# Designing a nanobody against an Acidobacteriota anti-sigma factor antagonist

Target, an anti-sigma factor antagonist from Acidobacteriota: MPPARGADSPFPRGSSISRGSDGAMEISLRQANGVHIVDVRGRLVIGASSDQLHQALTKLAESGARKIVLNLNDVAQIDSSGISAVVRHSISLGREGGVLRLVCGPGRVRDALTVTRLVEAIPTFETEAAALTGLA

Starting nanobody, numbered sequentially along its chain: QLQLVESGGGLVQPGGSLRLSCEASGFTISNLINYWYRQAPGKQRELVAFIVGEGFTYYADSVKGRFTISRDNAKNTVYLQMNSLRPEDTAIYYCVTADLRYSDVEFYWGKGTPVTVSS

Computed backbone of the complex, before any changes:
């Protein structure tokens, strides 16, 4: 019985959960074996996109999600506000006994996370498969 | 003109304490990532600690539990409280800020403040 699990998610599978007023970012939610996967596409920068990510992760945590994989592979740009949203939720999940893991393959965003040293503080993986290992 | 000016370094005995300060001018540090790096003679620069967002902090293993990074938004200043100092902490300490408001990450470095831990 292999269907990817998104059926019990508080959000429809494969649908955008939030969209910035400028249309610069989309968030999609998936679920697999008790792990919530948050796919982010576009620009994760100060303003609507950082606020939308913050709100989406807050709603997931309020719904009981504790194991979250944040997929940044389709993010073209991240700034300090986007990083703050990621960091804030990593801390918050850790306090509740959960974990936030990042998926970020080679590219501009991975370079930003690397040069800012955030990859040393938040578990970061190149692939979703790697990020899911040991969570389910 | 963007500037970071460190102060508070000096000579201290092993087991002693120092508080480093980094005053920023020309920009607001609370919206950026703020770091302390250090470089001992003949070695590469190494990350000591950083602070981001609403006070998320990270520490290198070598200083965890002994050093505390903080900031005072009213003074636009970042601090590094260094306790239980060891000879291995001898280095030039740099205040660094990363600005990601643009497409590429931009780093601003202070001139550094020397710390010597010696008997």
């Amino acid at each position: 019985m292999p269907p990817a699990r998104g059926a019990d998610s508080p959000f429809p599978r494969g649908s955008s959960i939030s969209r910035g007023s400028d249309g610069a970012m989309e968030i999609s939610l998936r679920q697999a074996n008790g792990v919530h996967i948050v796919d982010v596409r576009g620009r994760l920068v100060i303003g609507a996109s950082s606020d939308q990510l913050h709100q989406a992760l807050t709603k997931l945590a309020e719904s009981g999600a504790r194991k979250i994989v944040l997929n940044l592979n389709d993010v073209a740009q991240i700034d300090s506000s986007g990083i703050s949203a990621v960091v804030r939720h990593s801390i918050s999940l850790g306090r509740e006994g959960g974990v936030l893991r990042l998926v970020c393959g080679p590219g501009r965003v991975r370079d930003a996370l690397t040069v800012t040293r955030l990859v040393e503080a938040i578990p970061t993986f190149e692939t979703e498969a790697a990020a899911l290992t040991g969570l389910a | 003109q963007l500037q970071l000016v460190e102060s508070g370094g000096g000579l201290v005995q092993p087991g002693g304490s120092l508080r480093l300060s980094c005053e920023a001018s020309g920009f607001t540090i609370s919206n950026l990532i703020n770091y302390w790096y250090r470089q001992a003679p003949g070695k590469q620069r190494e990350l000591v600690a950083f602070i981001v967002g609403e006070g998320f902090t990270y520490y290198a293993d070598s200083v965890k539990g002994r050093f505390t990074i903080s900031r005072d938004n009213a003074k636009n200043t970042v601090y590094l409280q260094m306790n239980s100092l060891r000879p291995e902490d001898t280095a030039i300490y740099y205040c660094v800020t990363a600005d990601l408001r643009y497409s590429d990450v931009e780093f601003y470095w202070g001139k550094g403040t020397p710390v010597t831990v010696s008997s």

All structures and changes in binding described here are computed, and none has been checked by experiment.

## Step 1: E54D

What happens when E54D shortens an acidic side chain in the binder's CDR2?

Prediction: Affinity is lower than for the starting design, which remains the incumbent. E54 forms a salt bridge with target R88. Aspartate may fall short of that partner, but the variant cannot be placed reliably enough to tell.

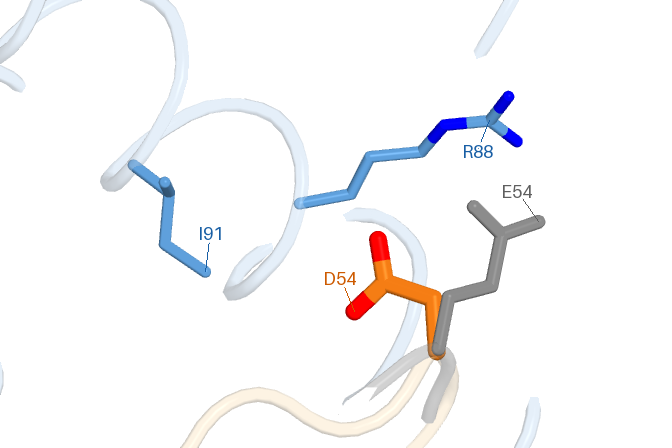
E54D laid onto the earlier pose near target R88 and I91, with the old side chain gray, the new one orange and target residues blue. Throughout, dashed lines are the polar contacts of just the one model drawn; the discussion ignores those that don't recur across predictions.

## Step 2: I33Q, E54D and D104Q

How does E54D fare alongside I33Q in CDR1 and D104Q in CDR3?

Prediction: The trio scores far below the incumbent. Binder I33 rests against target T116, while D104 has no stable partner. A polar glutamine at 33 could compound the cost of E54D, though the new binding geometry is uncertain.

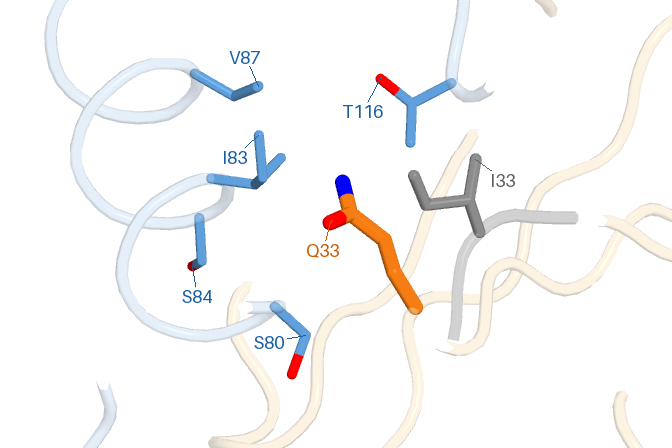
I33Q beside target S80, I83, S84, V87 and T116.

## Step 3: F107L

What does trading a CDR3 aromatic ring for leucine, F107L, do?

Prediction: It impairs binding. F107 lies against target V115, and the smaller leucine may cover that valine less well. No dependable model of the variant complex emerges to confirm this.

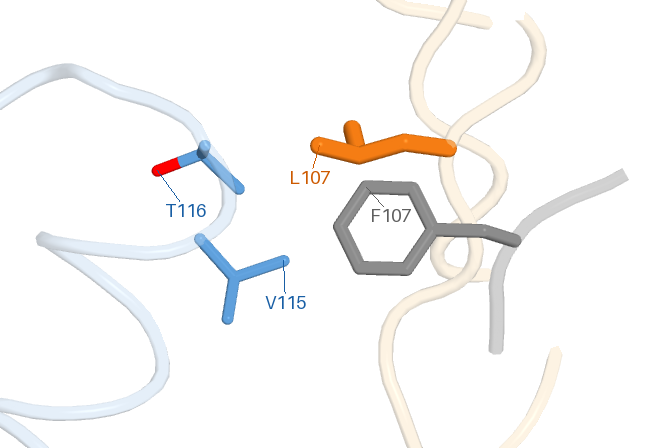
F107L near target V115 and T116.

## Step 4: Y35F, Y58K and L100D

What follows from mutating all three CDRs with Y35F, Y58K and L100D?

Prediction: A large loss follows. In the incumbent, Y35 hydrogen-bonds to the backbone of target T116, Y58 contacts target E120 and A121, and L100 sits among target D79, S80, I83 and T116. The variant's pose is unresolved. Removing the Y35 hydroxyl and placing an acid near target D79 are both plausible costs.

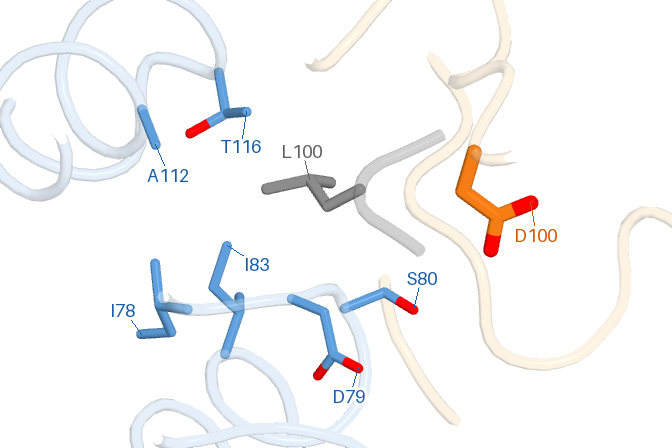
L100D laid onto the earlier pose, among target D79, S80, I83 and T116.

## Step 5: I33Y

How does the interface respond to an aromatic residue in CDR1, I33Y?

Prediction: The mutation is severely damaging. The compact isoleucine meets target T116, and tyrosine may be too bulky for that space, although its own contacts cannot be assigned with confidence.

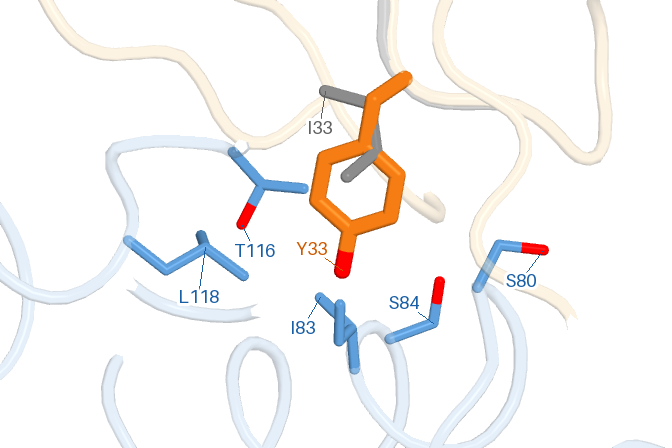
I33Y laid onto the earlier pose, near target I83, T116 and L118.

## Step 6: G55D

What happens when G55D gives a CDR2 glycine an acidic side chain?

Prediction: Affinity is much higher, and this variant becomes the incumbent. G55 has no lasting contact, whereas D55 forms a salt bridge with target R95. The binder also shifts: its Y102 reaches target Q77 and R108, its S103 makes a backbone hydrogen bond with target I78, and its L100 leaves target T116. The charge pair and the resettled CDR3 probably both contribute.

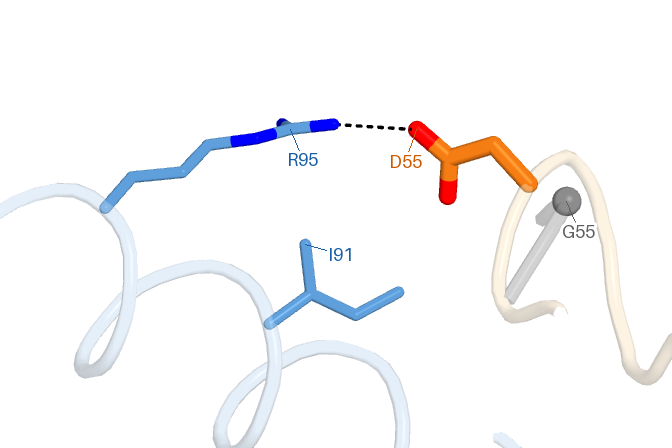
G55D near target I91 and R95, with the old binder laid onto the new pose.

## Step 7: L100I

What comes of moving a side-chain branch in CDR3 with L100I?

Prediction: Binding improves, and the mutation is carried forward. I100 keeps leucine's contacts with target D79 and I83 and its backbone hydrogen bonds to target S80, while adding target I78 and T116. Branching nearer the backbone seems to suit this patch. As the pose adjusts, binder F50 meets target A121, D55 meets target I91 and D99 bonds to target S80, although F107 leaves target V115.

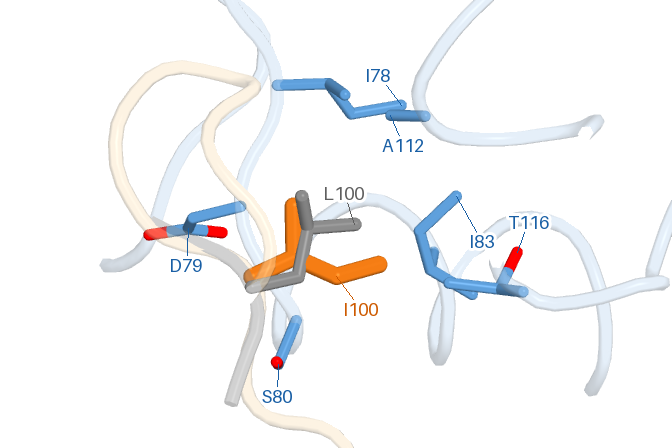
L100I among target I78, D79, S80, I83 and T116.

## Step 8: Y35D

What if Y35D puts a short acid in place of a CDR1 tyrosine?

Prediction: The variant falls far below the incumbent. Y35 both presses against target T116 and hydrogen-bonds to its backbone. Aspartate probably lacks the reach and nonpolar surface to do the same, though its placement is uncertain.

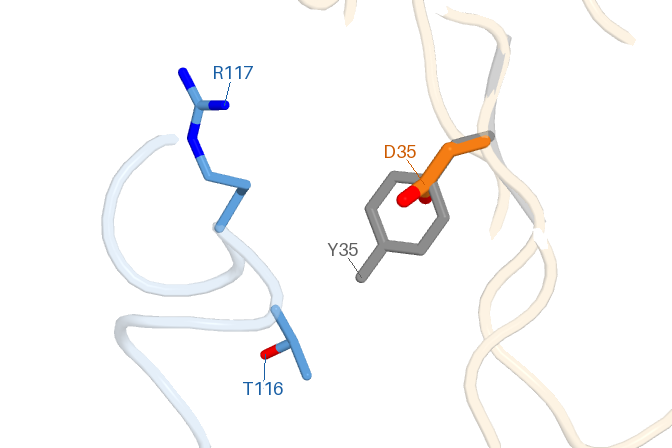
Y35D laid onto the earlier pose, beside target T116 and R117.

## Step 9: L32I, D55A and V105W

How do L32I in CDR1, D55A in CDR2 and V105W in CDR3 act together?

Prediction: They strongly impair binding. A55 gives up the salt bridge to target R95 and the contact with target I91. In a shifted pose, W105 keeps valine's contacts with target A112 and T116 but loses V115, and I32 drops a faint contact with target S80. Step 6 makes the missing charge a likely cause, but the three effects are not separated.

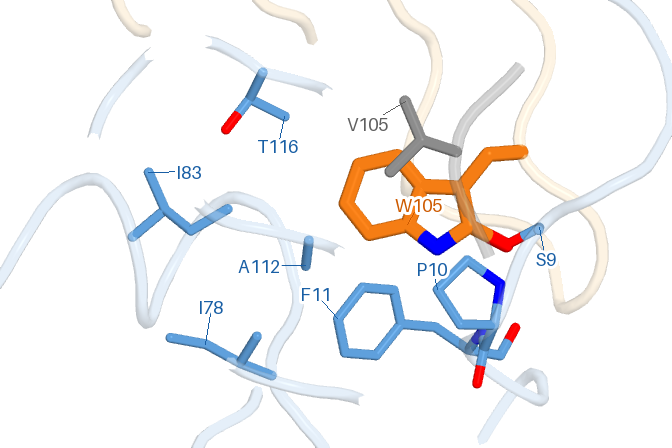
V105W near target F11, I78, A112 and T116, with the old binder laid onto the new pose.

## Step 10: I100L, Y102G and V105A

What results from reshaping CDR3 with I100L, Y102G and V105A?

Prediction: Affinity drops sharply. The binder moves, L100 loses target I78 and D79, and G102 trades contacts with target Q77, I78 and R108 for a backbone bond to S80. A105 merely grazes target S80, where valine covers A112, V115 and T116. Undoing step 7 while trimming two side chains likely removes too much packing.

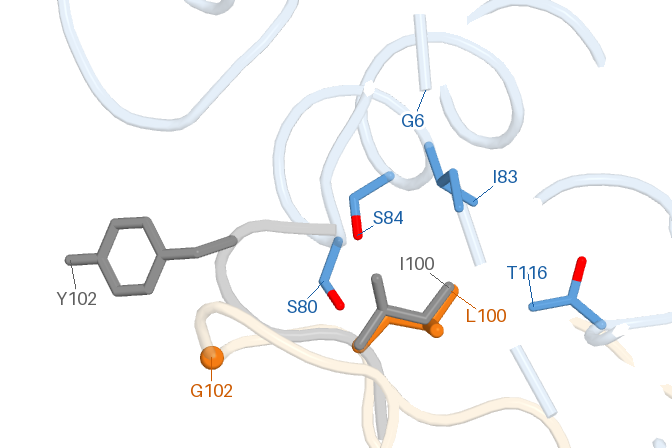
I100L and Y102G near target S80, I83 and T116, with the old binder laid onto the new pose.

## Step 11: N31G, F56L and Y102N

What about a smaller residue in each CDR, through N31G, F56L and Y102N?

Prediction: The combination is advantageous and becomes the incumbent. N31 only brushes target S80, S81 and S84, whereas the G31 backbone hydrogen-bonds to S84. L56 retains phenylalanine's contacts with target V87, I91, A121 and I122. N102 keeps the backbone bond to target R108 but loses Q77 and I78.

Elsewhere, binder E54 gains a salt bridge with target R95, while D55 leaves target I91 and Y58 leaves target A121. The new polar links may outweigh the losses, but no single mutation can be credited.

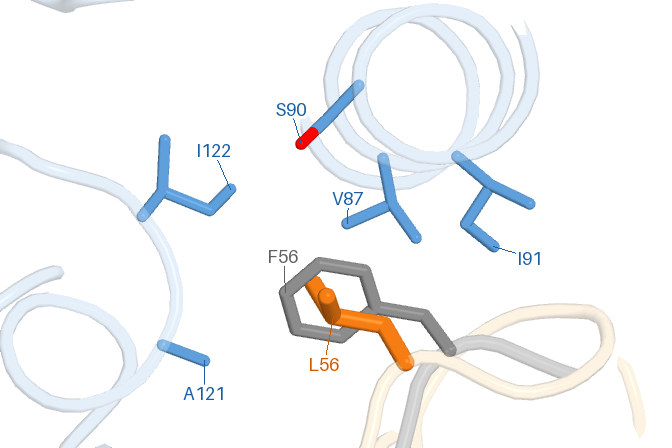
F56L among target V87, I91, A121 and I122.

## Step 12: Y58R, N102H and F107I

How does the design fare with Y58R in CDR2 plus N102H and F107I in CDR3?

Prediction: It suffers a large loss. R58 replaces tyrosine's packing against target E120 with hydrogen bonds to the E120 and A121 backbones and contact with A121. H102 adds bonds to target Q77 and I78, while I107 hardly reaches target V115, which F107 again covers in the incumbent. That weakening echoes step 3, but the contacts do not explain so large a drop.

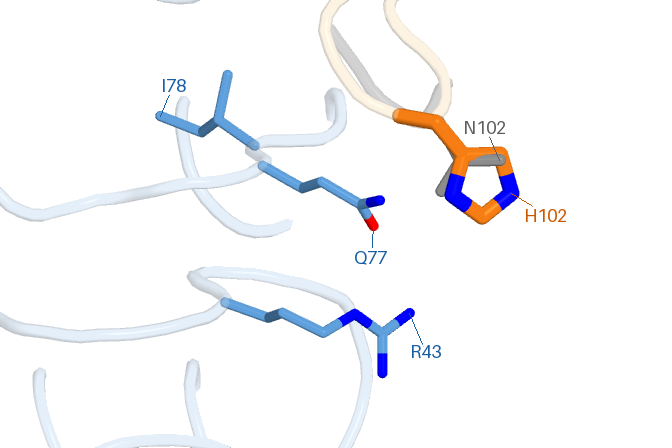
N102H beside target R43, Q77 and I78.

## Step 13: I33W

What does tryptophan do in CDR1, as I33W?

Prediction: Binding is greatly impaired. W33 keeps isoleucine's contacts with target T116 and L118 and adds I83, but binder G31 loses its bond to target S84. As with tyrosine, a large ring here may crowd the loop.

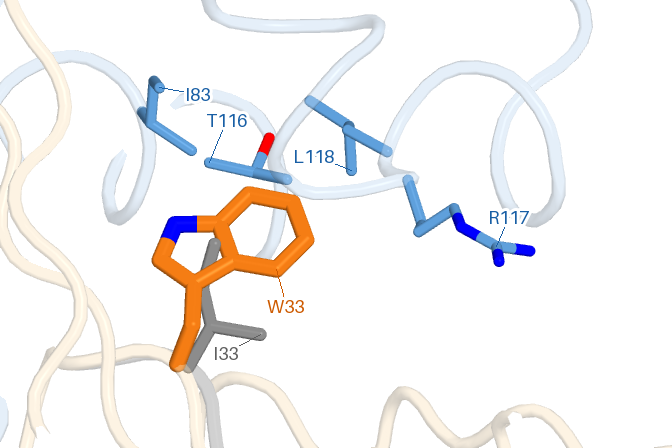
I33W near target I83, T116, R117 and L118.

## Step 14: F50Y

What is the effect of adding a hydroxyl in CDR2 with F50Y?

Prediction: The variant scores below the incumbent. Y50 still lies against target R117 and L118 and gains a hydrogen bond to the R117 backbone, but loses target A121. The bond may not repay the lost packing and the cost of taking a hydroxyl out of water.

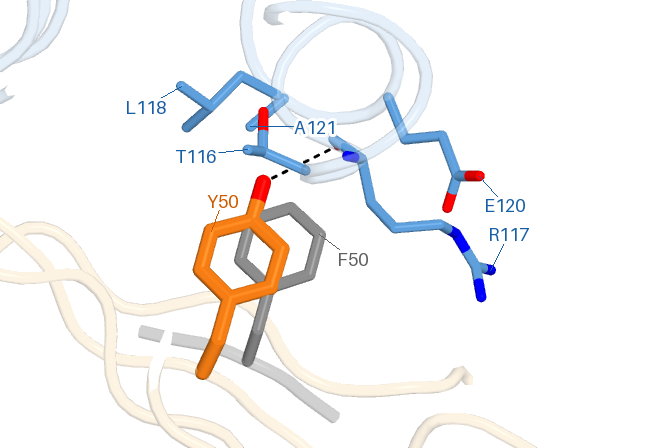
F50Y beside target R117, L118 and A121.

## Step 15: I100Y

What happens when I100Y brings an aromatic ring into CDR3?

Prediction: Affinity is far lower. Y100 touches target S80 and I83 but loses I78, D79, T116 and the backbone bonds to S80. Binder D99 also loses its bond to target S80, and S103 its backbone pairing with target I78 and its contact with R108. The ring appears to disturb the surrounding loop.

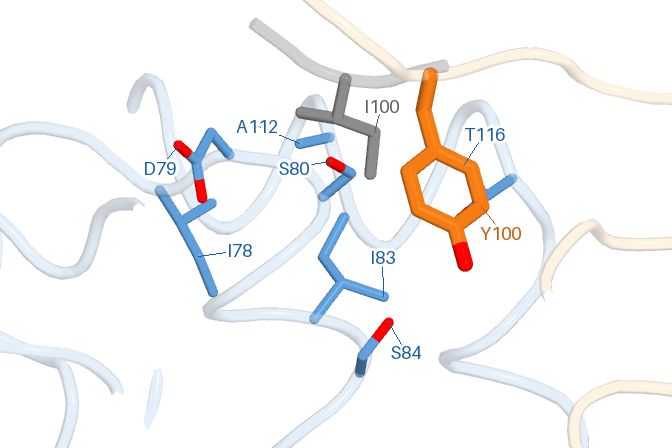
I100Y among target I78, D79, S80, I83 and T116.

## The resulting design

The best design comes from step 11 and carries N31G, G55D, F56L, L100I and Y102N. Its predicted affinity is far higher than that of the start, and its interface is modelled with confidence.

Final sequence: QLQLVESGGGLVQPGGSLRLSCEASGFTISGLINYWYRQAPGKQRELVAFIVGEDLTYYADSVKGRFTISRDNAKNTVYLQMNSLRPEDTAIYYCVTADIRNSDVEFYWGKGTPVTVSS

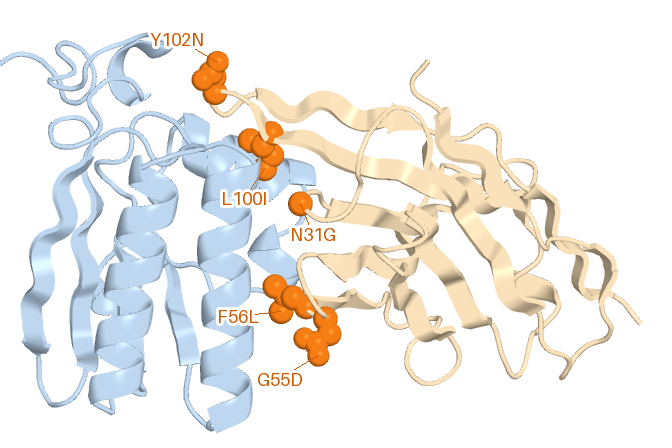
The whole final complex, with the target pale blue, the binder pale orange and side chains that differ from the start as orange spheres.

## What this target wants from a binder

The predictions favor closely fitted nonpolar side chains around target I83, T116 and L118: isoleucine at binder positions 33 and 100, and phenylalanine at 50. They also favor keeping binder Y35, which bonds to the target's T116 backbone, and F107 against target V115. Binder L56 and V105 cover further hydrophobic surface, though both positions change only in combinations.

Among polar contacts, the predictions favor aspartate at binder position 55 and glutamate at 54, both facing target R95 in the final model. There, CDR3 is held by backbone hydrogen bonds to target I78 and S80 and by a salt bridge from binder D104 to target R108.

In the binder, the predictions argue against large rings at 33 or 100, a short acid at 35, a hydroxyl at 50 and smaller aliphatic residues at 107. Extra hydrogen bonds are not enough to ensure a predicted gain, especially when they come at the expense of existing packing.